The target is an autotransporter outer membrane beta-barrel domain-containing protein from Campylobacter pinnipediorum.

Target sequence: KTKNKLDRMSNNAKFNSTFADIAVDYGYVFQADEDTFVKPIVGLNYSYIKNNEFSERGGLLPIKSDSVTSKSLVAKAGIELRKYVANSNFFYITPAVERELYKQIDDSKINFIGSTNKIVFNADKKKKTYATVSTGADFKLSEALRLNINFGAKTRSKEKYYNGNIGLKYSF

Starting nanobody, numbered sequentially rather than by an antibody scheme: QVQLQESGGGLVQPGGSLRLSCAASGTDSSLDYAGWYRQAPGKERELVASILEDDQLNYAESVEGRFTISRDNVKNTLYLQMNSLKPEDTAMYYCRDNPTQSWGQGTQVTVSS

Backbone model:
Amino acid sequence: KTKNKLDRMSNNAKFNSTFADIAVDYGYVFQADEDTFVKPIVGLNYSYIKNNEFSERGGLLPIKSDSVTSKSLVAKAGIELRKYVANSNFFYITPAVERELYKQIDDSKINFIGSTNKIVFNADKKKKTYATVSTGADFKLSEALRLNINFGAKTRSKEKYYNGNIGLKYSF
Amino acid sequence: QVQLQESGGGLVQPGGSLRLSCAASGTDSSLDYAGWYRQAPGKERELVASILEDDQLNYAESVEGRFTISRDNVKNTLYLQMNSLKPEDTAMYYCRDNPTQSWGQGTQVTVSS
Repeated sequence: KTKNKLDRMSNNAKFNSTFADIAVDYGYVFQADEDTFVKPIVGLNYSYIKNNEFSERGGLLPIKSDSVTSKSLVAKAGIELRKYVANSNFFYITPAVERELYKQIDDSKINFIGSTNKIVFNADKKKKTYATVSTGADFKLSEALRLNINFGAKTRSKEKYYNGNIGLKYSF
Repeated sequence: QVQLQESGGGLVQPGGSLRLSCAASGTDSSLDYAGWYRQAPGKERELVASILEDDQLNYAESVEGRFTISRDNVKNTLYLQMNSLKPEDTAMYYCRDNPTQSWGQGTQVTVSS
């Protein structure tokens, strides 16, 4: 209906994003002892992300951004070591290597509305290799409920990325 | 907790066959990671055959081609079909559910001429 003074001072934009992600993994389990299992894993992951173009409306210095498409194919190879302890609880650690085999990333192009001059932010198009490790524990809380705690690290040259996850799984 | 009960052992002549069964009961058992182990007198317990993730089968070299492990998910029972038995196969055979670290009491297999 009516915009207040605050709305007229803010920039507004509408945009859409499309995501697709397909992964195929294969692993083969070797039994090292009664409670210890070693699983080499290989995998491929294709990712597609498209952010459609958008134009800001209202506010001060609205901008237009061109659409950006990112495609990648990543290969993974790693080894999971899993050790069971009592009550179906287990610990695991999975060192791995990930390699970008194919990468297509559009540069970001923007302009202020009312201007034909575009500003280009170049995307890093270099294929990268990362060393990763994932580790955690999986606990049986009840017959139907399991708790998982996972930590991960991913690194290459001066890049480092860490994550932590806690999950609950209910089986019915 | 899981309870495992083996059966099917006995005395057999060389070249003969036996089929071992391991019935699993209890609230934890799915036999997703489970196997058969054997222990001869004076020797260490050794893996004979196992079922691993996604029904991947694993056999000791000494029994490959002669023994077949299988699982019946409806009956929650693990089987070991033993063919072409040799005196070296004489041992107490145990069923194990690996995630719960549960063992059965064992069943004796004796191969004697």

All structures and binding effects here, however plausible, are computed predictions, not measurements.

Trial 1 makes Tyr33Trp, Leu57Arg and Pro99Gly in the starting binder. Tyr33 rests on target Phe37, Leu57 grazes target Tyr28, and Pro99 lies against target Tyr84 and Ser88. The variant is predicted to perform worse than the reference, meaning the best design so far, which changes only when bettered. No reliable pose emerges, but glycine may loosen CDR3.

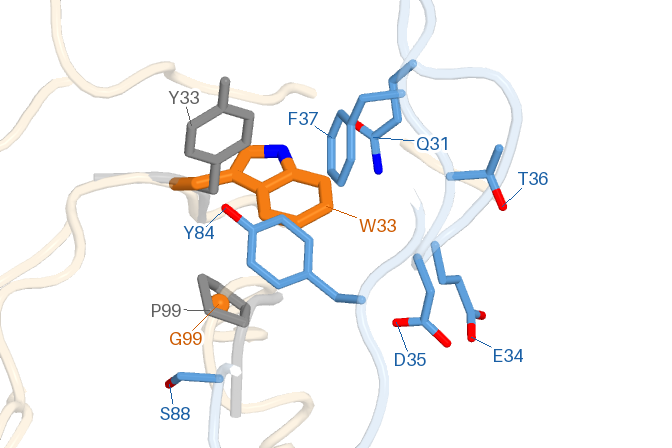
Tyr33Trp and Pro99Gly are overlaid on the reference pose near target Phe37, Tyr84 and Ser88, with old side chains gray, new ones orange and target residues blue. Only one of the repeated predictions is pictured each time, with dashes for its possible hydrogen bonds; the description keeps to bonds found in a majority of the models.

Trial 2 makes Thr27Ala, Tyr33His and Glu53Asp. Thr27 hydrogen-bonds to target Glu143, Tyr33 meets target Phe37, and Glu53 salt-bridges target Lys39. Predicted binding is severely impaired. The binder's placement is uncertain, though alanine cannot keep a side-chain hydrogen bond and aspartate may fall short of the lysine.

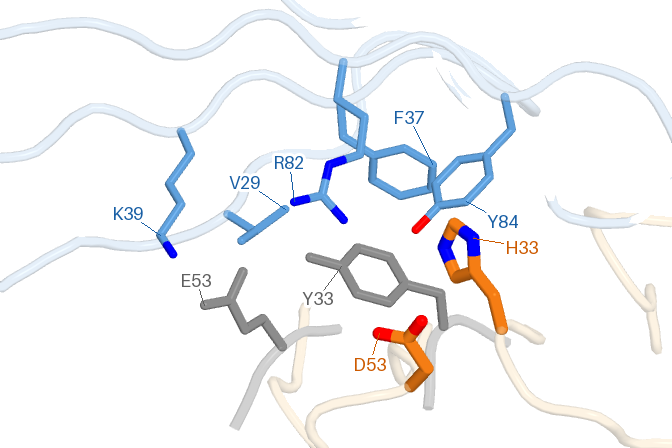
Tyr33His and Glu53Asp appear near target Phe37 and Lys39.

Trial 3 makes Leu52Phe, Leu57Tyr and Thr100Ile. Leu52, in CDR2, covers target Val29 and Phe37, while Leu57 and Thr100 brush target Tyr28 and Ser88, respectively. Affinity is expected to roughly match the reference, which stands. Phe52 also reaches target Gln31, and binder Gln101 gains a hydrogen bond to the target's Val85 backbone, without evident benefit. The other swaps stay peripheral.

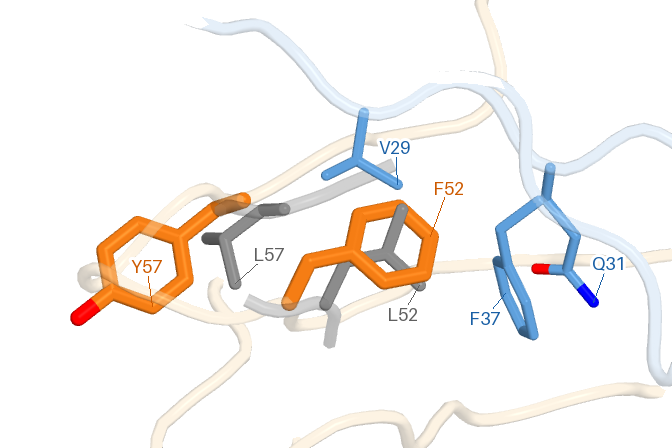
Leu52Phe and Leu57Tyr are shown with target Val29, Gln31 and Phe37.

Trial 4 makes Asp28Gly, Ser50Gly and Arg96Lys. Asp28 pairs with target Lys140, Ser50 hydrogen-bonds to target Gln31, and Arg96 engages target Asp35 and the Glu34 backbone. The modelled binder holds the target far less firmly and has no dependable pose. The glycines remove polar side chains, and lysine may not reproduce arginine's bonding geometry.

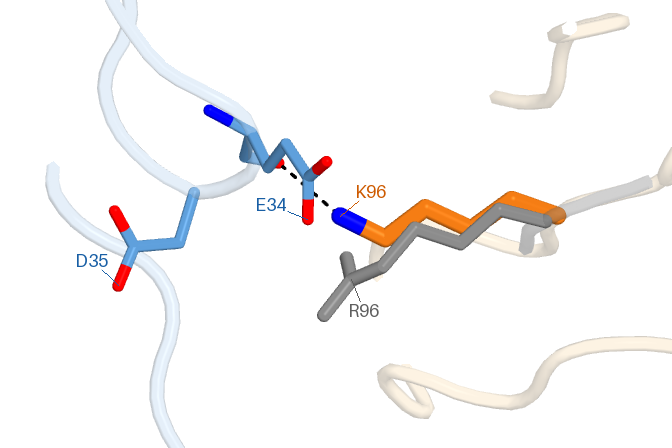
Arg96Lys is shown beside target Glu34 and Asp35.

Trial 5 makes Leu52Val, Arg96Trp and Thr100Ala. Leu52 contacts target Val29 and Phe37, Arg96 salt-bridges target Asp35, and Thr100 skims target Ser88. Compared with the reference, the variant shows a large predicted loss of affinity. Its contacts are unresolved, but removing a positive charge beside two target acids could contribute.

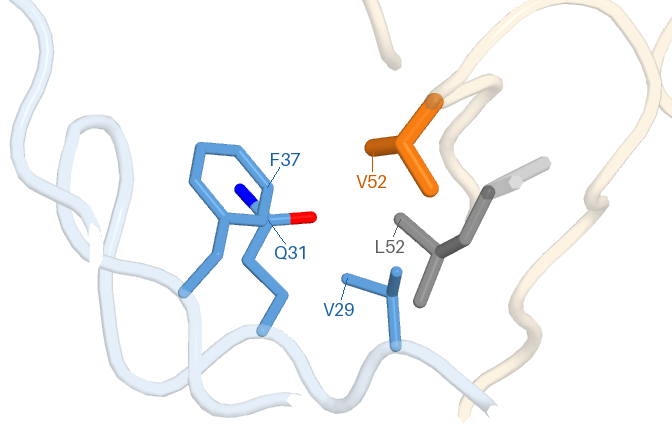
Leu52Val appears with target Val29, Gln31 and Phe37.

Trial 6 makes Asn58Thr, Asn98Arg and Pro99Leu. Asn58 grazes target Gln31, Asn98 touches target Phe37 and bonds to the Glu34 backbone, and Pro99 shares a backbone hydrogen bond with target Ser88. The variant is computed to perform far worse than the reference. Without a trustworthy pose, disturbed CDR3 shape is only a guess.

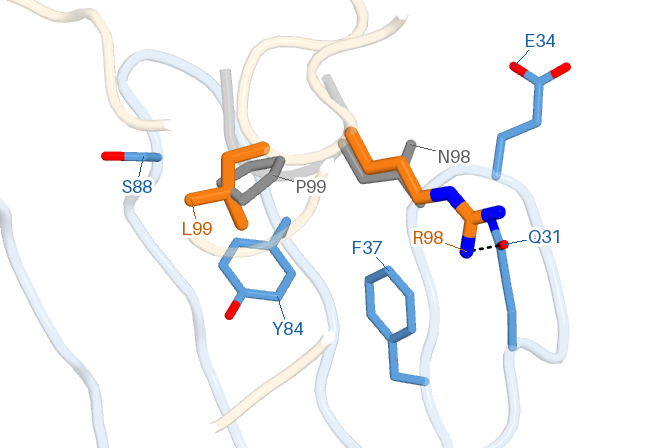
Asn98Arg and Pro99Leu appear near target Glu34, Phe37, Tyr84 and Ser88.

Trial 7 makes Glu53Arg, Arg96Glu and Pro99Phe. Glu53 and Arg96 pair with target Lys39 and Asp35, respectively, and Pro99 leans on target Tyr84. Modelled binding is greatly impaired. No convincing complex forms, plausibly because both charge reversals turn attraction into repulsion.

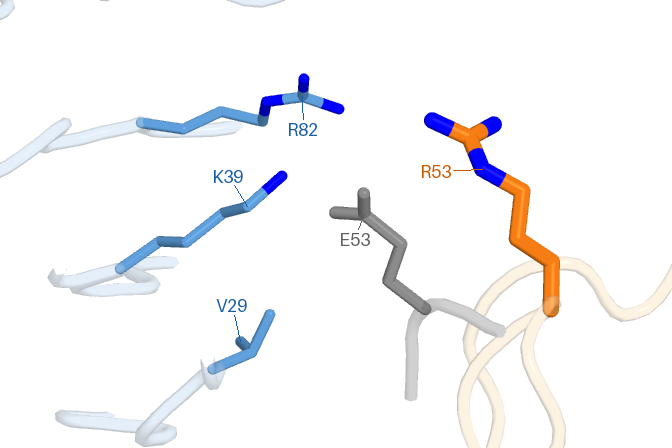
Glu53Arg is overlaid on the reference pose near target Val29, Lys39 and Arg82.

Trial 8 makes Ser29Phe, Leu52Tyr and Asp54Tyr. Leu52 sits on target Val29 and Phe37, while Ser29 and Asp54 lack steady contacts. The binder is expected to gain affinity and becomes the reference, with all three swaps.

Tyr52 keeps the packing and hydrogen-bonds to target Gln31, which loses its bond to binder Ser50. Binder Asp28 and Gln101 add backbone-mediated bonds to target Glu143 and Val85, respectively. Phe29 and Tyr54 find no steady partner. Tyrosine at 52 plausibly suits a greasy patch with a polar edge, though its effect is not isolated.

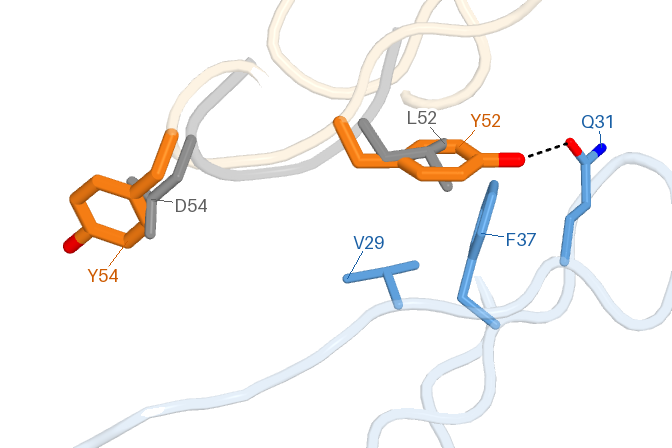
Leu52Tyr and Asp54Tyr are shown with target Val29, Gln31 and Phe37.

Trial 9 makes Tyr52Trp, Arg96Gln and Asn98Gly. The old residues bond, in order, to target Gln31, Asp35 and the Glu34 backbone. The binder is predicted to hold the target much less firmly. It cannot be placed reliably, but losing the hydroxyl, charge and amide may strip this patch of polar partners.

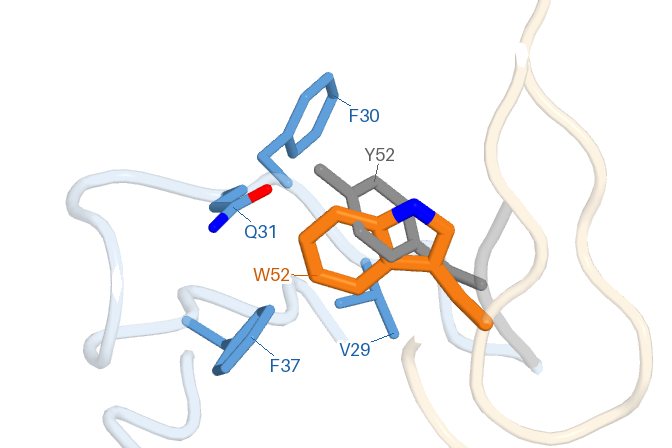
Tyr52Trp appears beside target Val29, Gln31 and Phe37.

Trial 10 makes Tyr33Glu, Ser50Thr and Asn98Lys. Tyr33 now contacts target Val29, Phe37 and Tyr84, Ser50 brushes target Gln31, and Asn98 meets target Glu34 and Phe37. Relative to the reference, computed affinity falls sharply. The pose is uncertain, though placing two charges near target Phe37 may be costly.

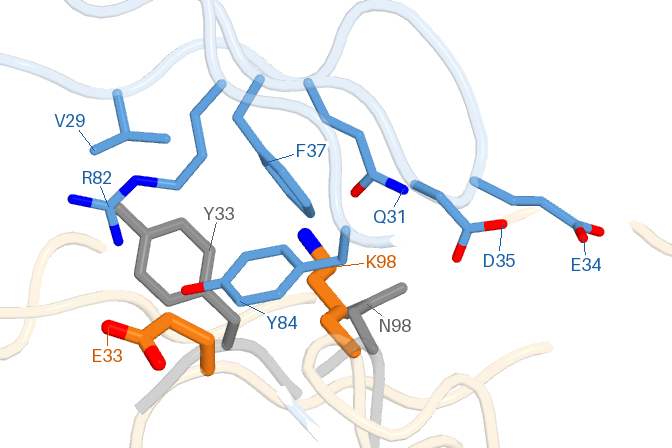
Tyr33Glu and Asn98Lys are overlaid on the reference pose near target Glu34, Phe37 and Tyr84.

Trial 11 makes Tyr33Ile, Tyr52Met and Pro99Thr. Both tyrosines cover target Val29 and Phe37, Tyr52 bonds to target Gln31, and Pro99 contacts target Tyr84 and Ser88. The variant is predicted to perform far worse than the reference.

Ile33 loses target Val29, Met52 loses the hydrogen bond, and Thr99 keeps target Ser88 but loses Tyr84. Binder Asn98 also leaves target Phe37. Thinner hydrophobic packing and lost bonds probably outweigh new contacts elsewhere with target Gln31 and Glu34.

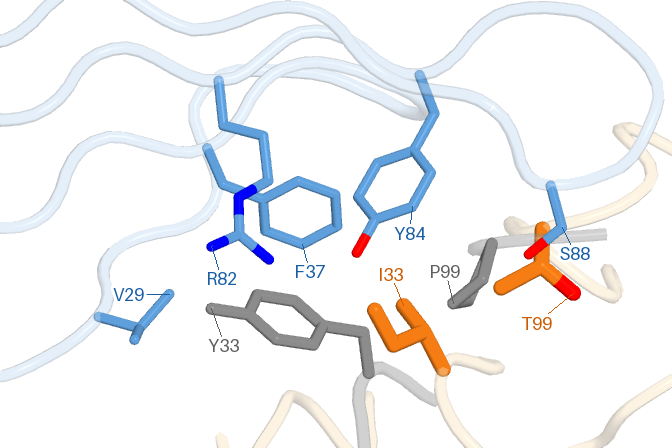
Pro99Thr and Tyr33Ile appear with target Val29, Phe37, Tyr84 and Ser88.

Trial 12 makes Asp28Glu, Tyr52Met and Leu57Thr. Asp28 bonds through its backbone to the like-charged target Glu143, Tyr52 bonds to target Gln31, and Leu57 skims target Tyr28. Predicted binding is impaired. Glu28 adds contact with target Lys140, Thr57 has no steady partner, and Met52 packs without the hydrogen bond. That missing bond is a plausible cause.

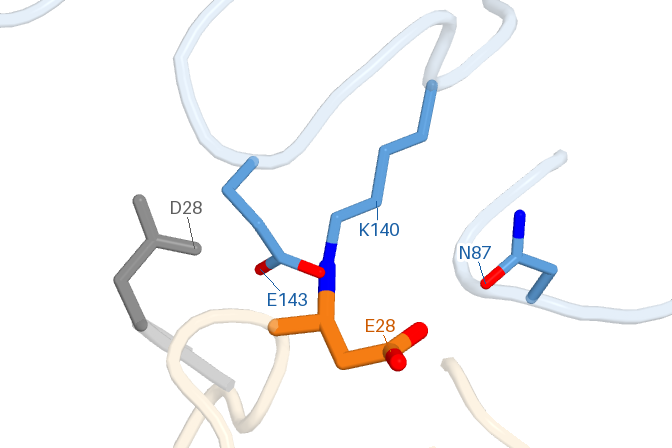
Asp28Glu is shown near target Lys140 and Glu143, with the reference binder overlaid on the new pose.

Trial 13 makes Leu57Thr, Asn98Tyr and Gln101Lys. Leu57 grazes target Tyr28, Asn98 meets target Glu34 and Phe37, and Gln101 hydrogen-bonds to target Asp35 and the Tyr84 and Val85 backbones. A gain in affinity is expected, and all three swaps enter the reference.

Tyr98 spreads across target Gln31, Glu34 and Phe37, while Lys101 takes over the salt bridge to target Asp35 from binder Arg96. Target Gln31 trades a hydrogen bond with binder Tyr37 for one with binder Ser50. Thr57 remains marginal, so broader packing and charge pairing in CDR3 are the likelier reasons.

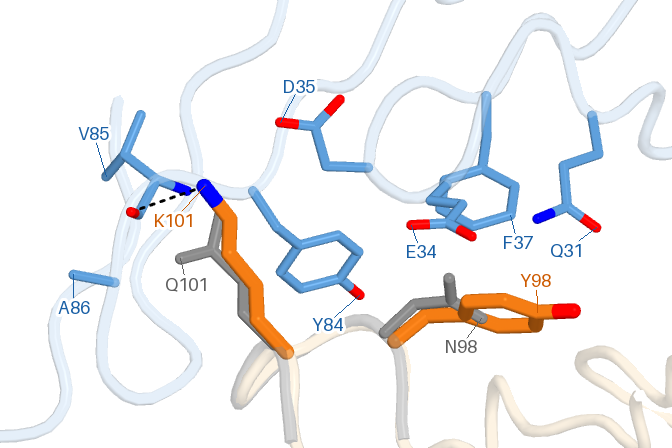
Gln101Lys and Asn98Tyr appear with target Gln31, Glu34, Asp35 and Phe37.

Trial 14 makes Asp28Asn, Ser30Gly and Thr100Ser. Asp28 now only brushes target Lys140 and Glu143, Ser30 has no steady contact, and Thr100 grazes target Ser88. The modelled binder holds the target more firmly and becomes the reference.

Asn28 hydrogen-bonds with target Glu143 and Ser171 and touches Ala144. Binder Phe29 settles onto target Ala144 and Leu145, and the binder's Gly26 backbone bonds to target Lys140. Gly30 and Ser100 add no contacts. Removing a negative charge near target Glu143, perhaps aided by glycine's flexibility, may let CDR1 sit closer.

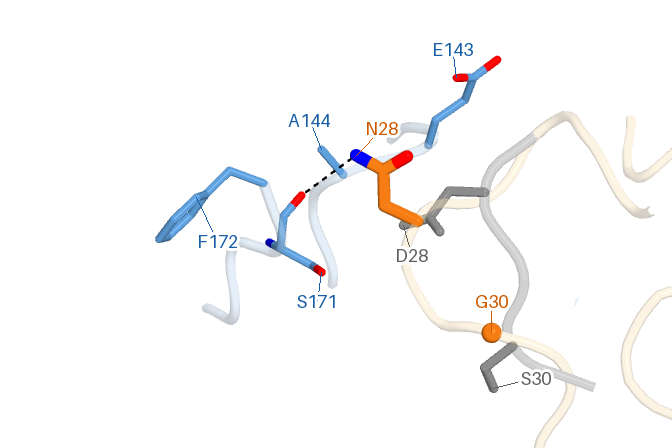
Asp28Asn and Ser30Gly are shown with target Glu143, Ala144 and Ser171.

Trial 15 makes Gly26Ser, Tyr33Phe and Tyr98Asp. Gly26 bonds to target Lys140, both tyrosines touch target Phe37, and Tyr98 also covers target Gln31 and Glu34. Against the reference, the variant shows a steep predicted loss of affinity. Its pose is unresolved, but aspartate removes a ring and may repel target Glu34.

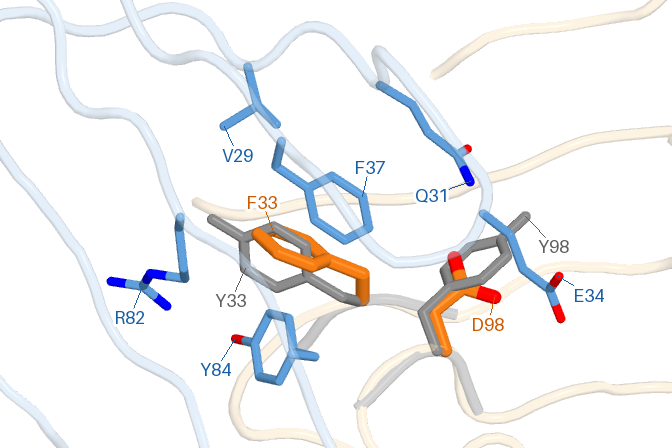
Tyr33Phe and Tyr98Asp appear near target Gln31, Glu34 and Phe37.

Trial 16 makes Asn28Ser, Phe29Val and Gln56Pro. Asn28 bonds to target Glu143 and Ser171, Phe29 spans target Glu143 through Arg146 plus Lys169 and Ser171, and Gln56 bonds to the target's Val29 backbone. The variant is computed to perform far worse than the reference. No placement is dependable, but smaller side chains may underfill the CDR1 site, and proline may distort CDR2.

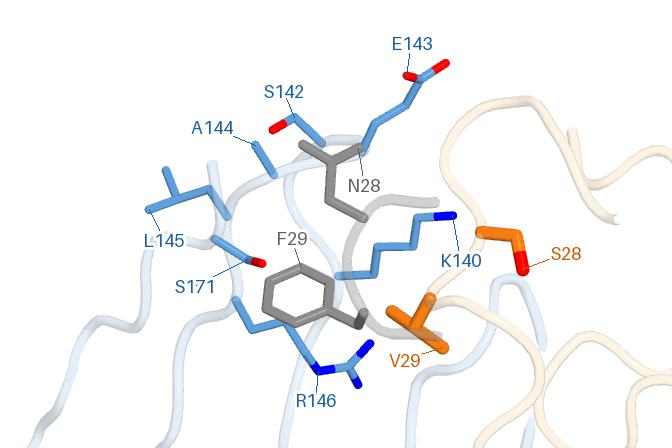
Phe29Val and Asn28Ser are overlaid on the reference pose near target Glu143, Ala144, Leu145 and Ser171.

The best design comes from trial 14 and is predicted to bind far better than the start. It carries Asp28Asn, Ser29Phe, Ser30Gly, Leu52Tyr, Asp54Tyr, Leu57Thr, Asn98Tyr, Thr100Ser and Gln101Lys.

Final sequence: QVQLQESGGGLVQPGGSLRLSCAASGTNFGLDYAGWYRQAPGKERELVASIYEYDQTNYAESVEGRFTISRDNVKNTLYLQMNSLKPEDTAMYYCRDYPSKSWGQGTQVTVSS

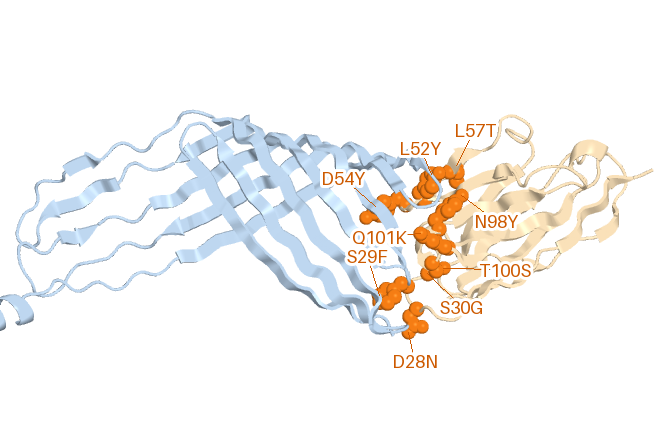
The whole final complex shows the target in pale blue and the binder in pale orange, with side chains that differ from the start as orange spheres.

Because swaps come in groups, preferences at single positions are inferences. The predictions favor binder tyrosines at 33, 52 and 98 around target Phe37, with Tyr52 also covering target Val29 and hydrogen-bonding to Gln31. They favor complementary charges nearby: binder Glu53 for target Lys39, and binder Arg96 and Lys101 for target Glu34 and Asp35. Binder Pro99 fits target Tyr84 and Ser88, and binder Gln56 supplies an amide for the target's Val29 backbone. In CDR1, they favor Gly26, a neutral Asn28 and a bulky Phe29 against the target surface around Lys140, Glu143 and Ser171.

Binder positions 54, 57 and 100 offer little direct contact. The predictions disfavor combinations that reverse the paired charges, shrink or charge the contacting aromatics, remove the Tyr52 hydroxyl, or replace Tyr33, Arg96 or Pro99.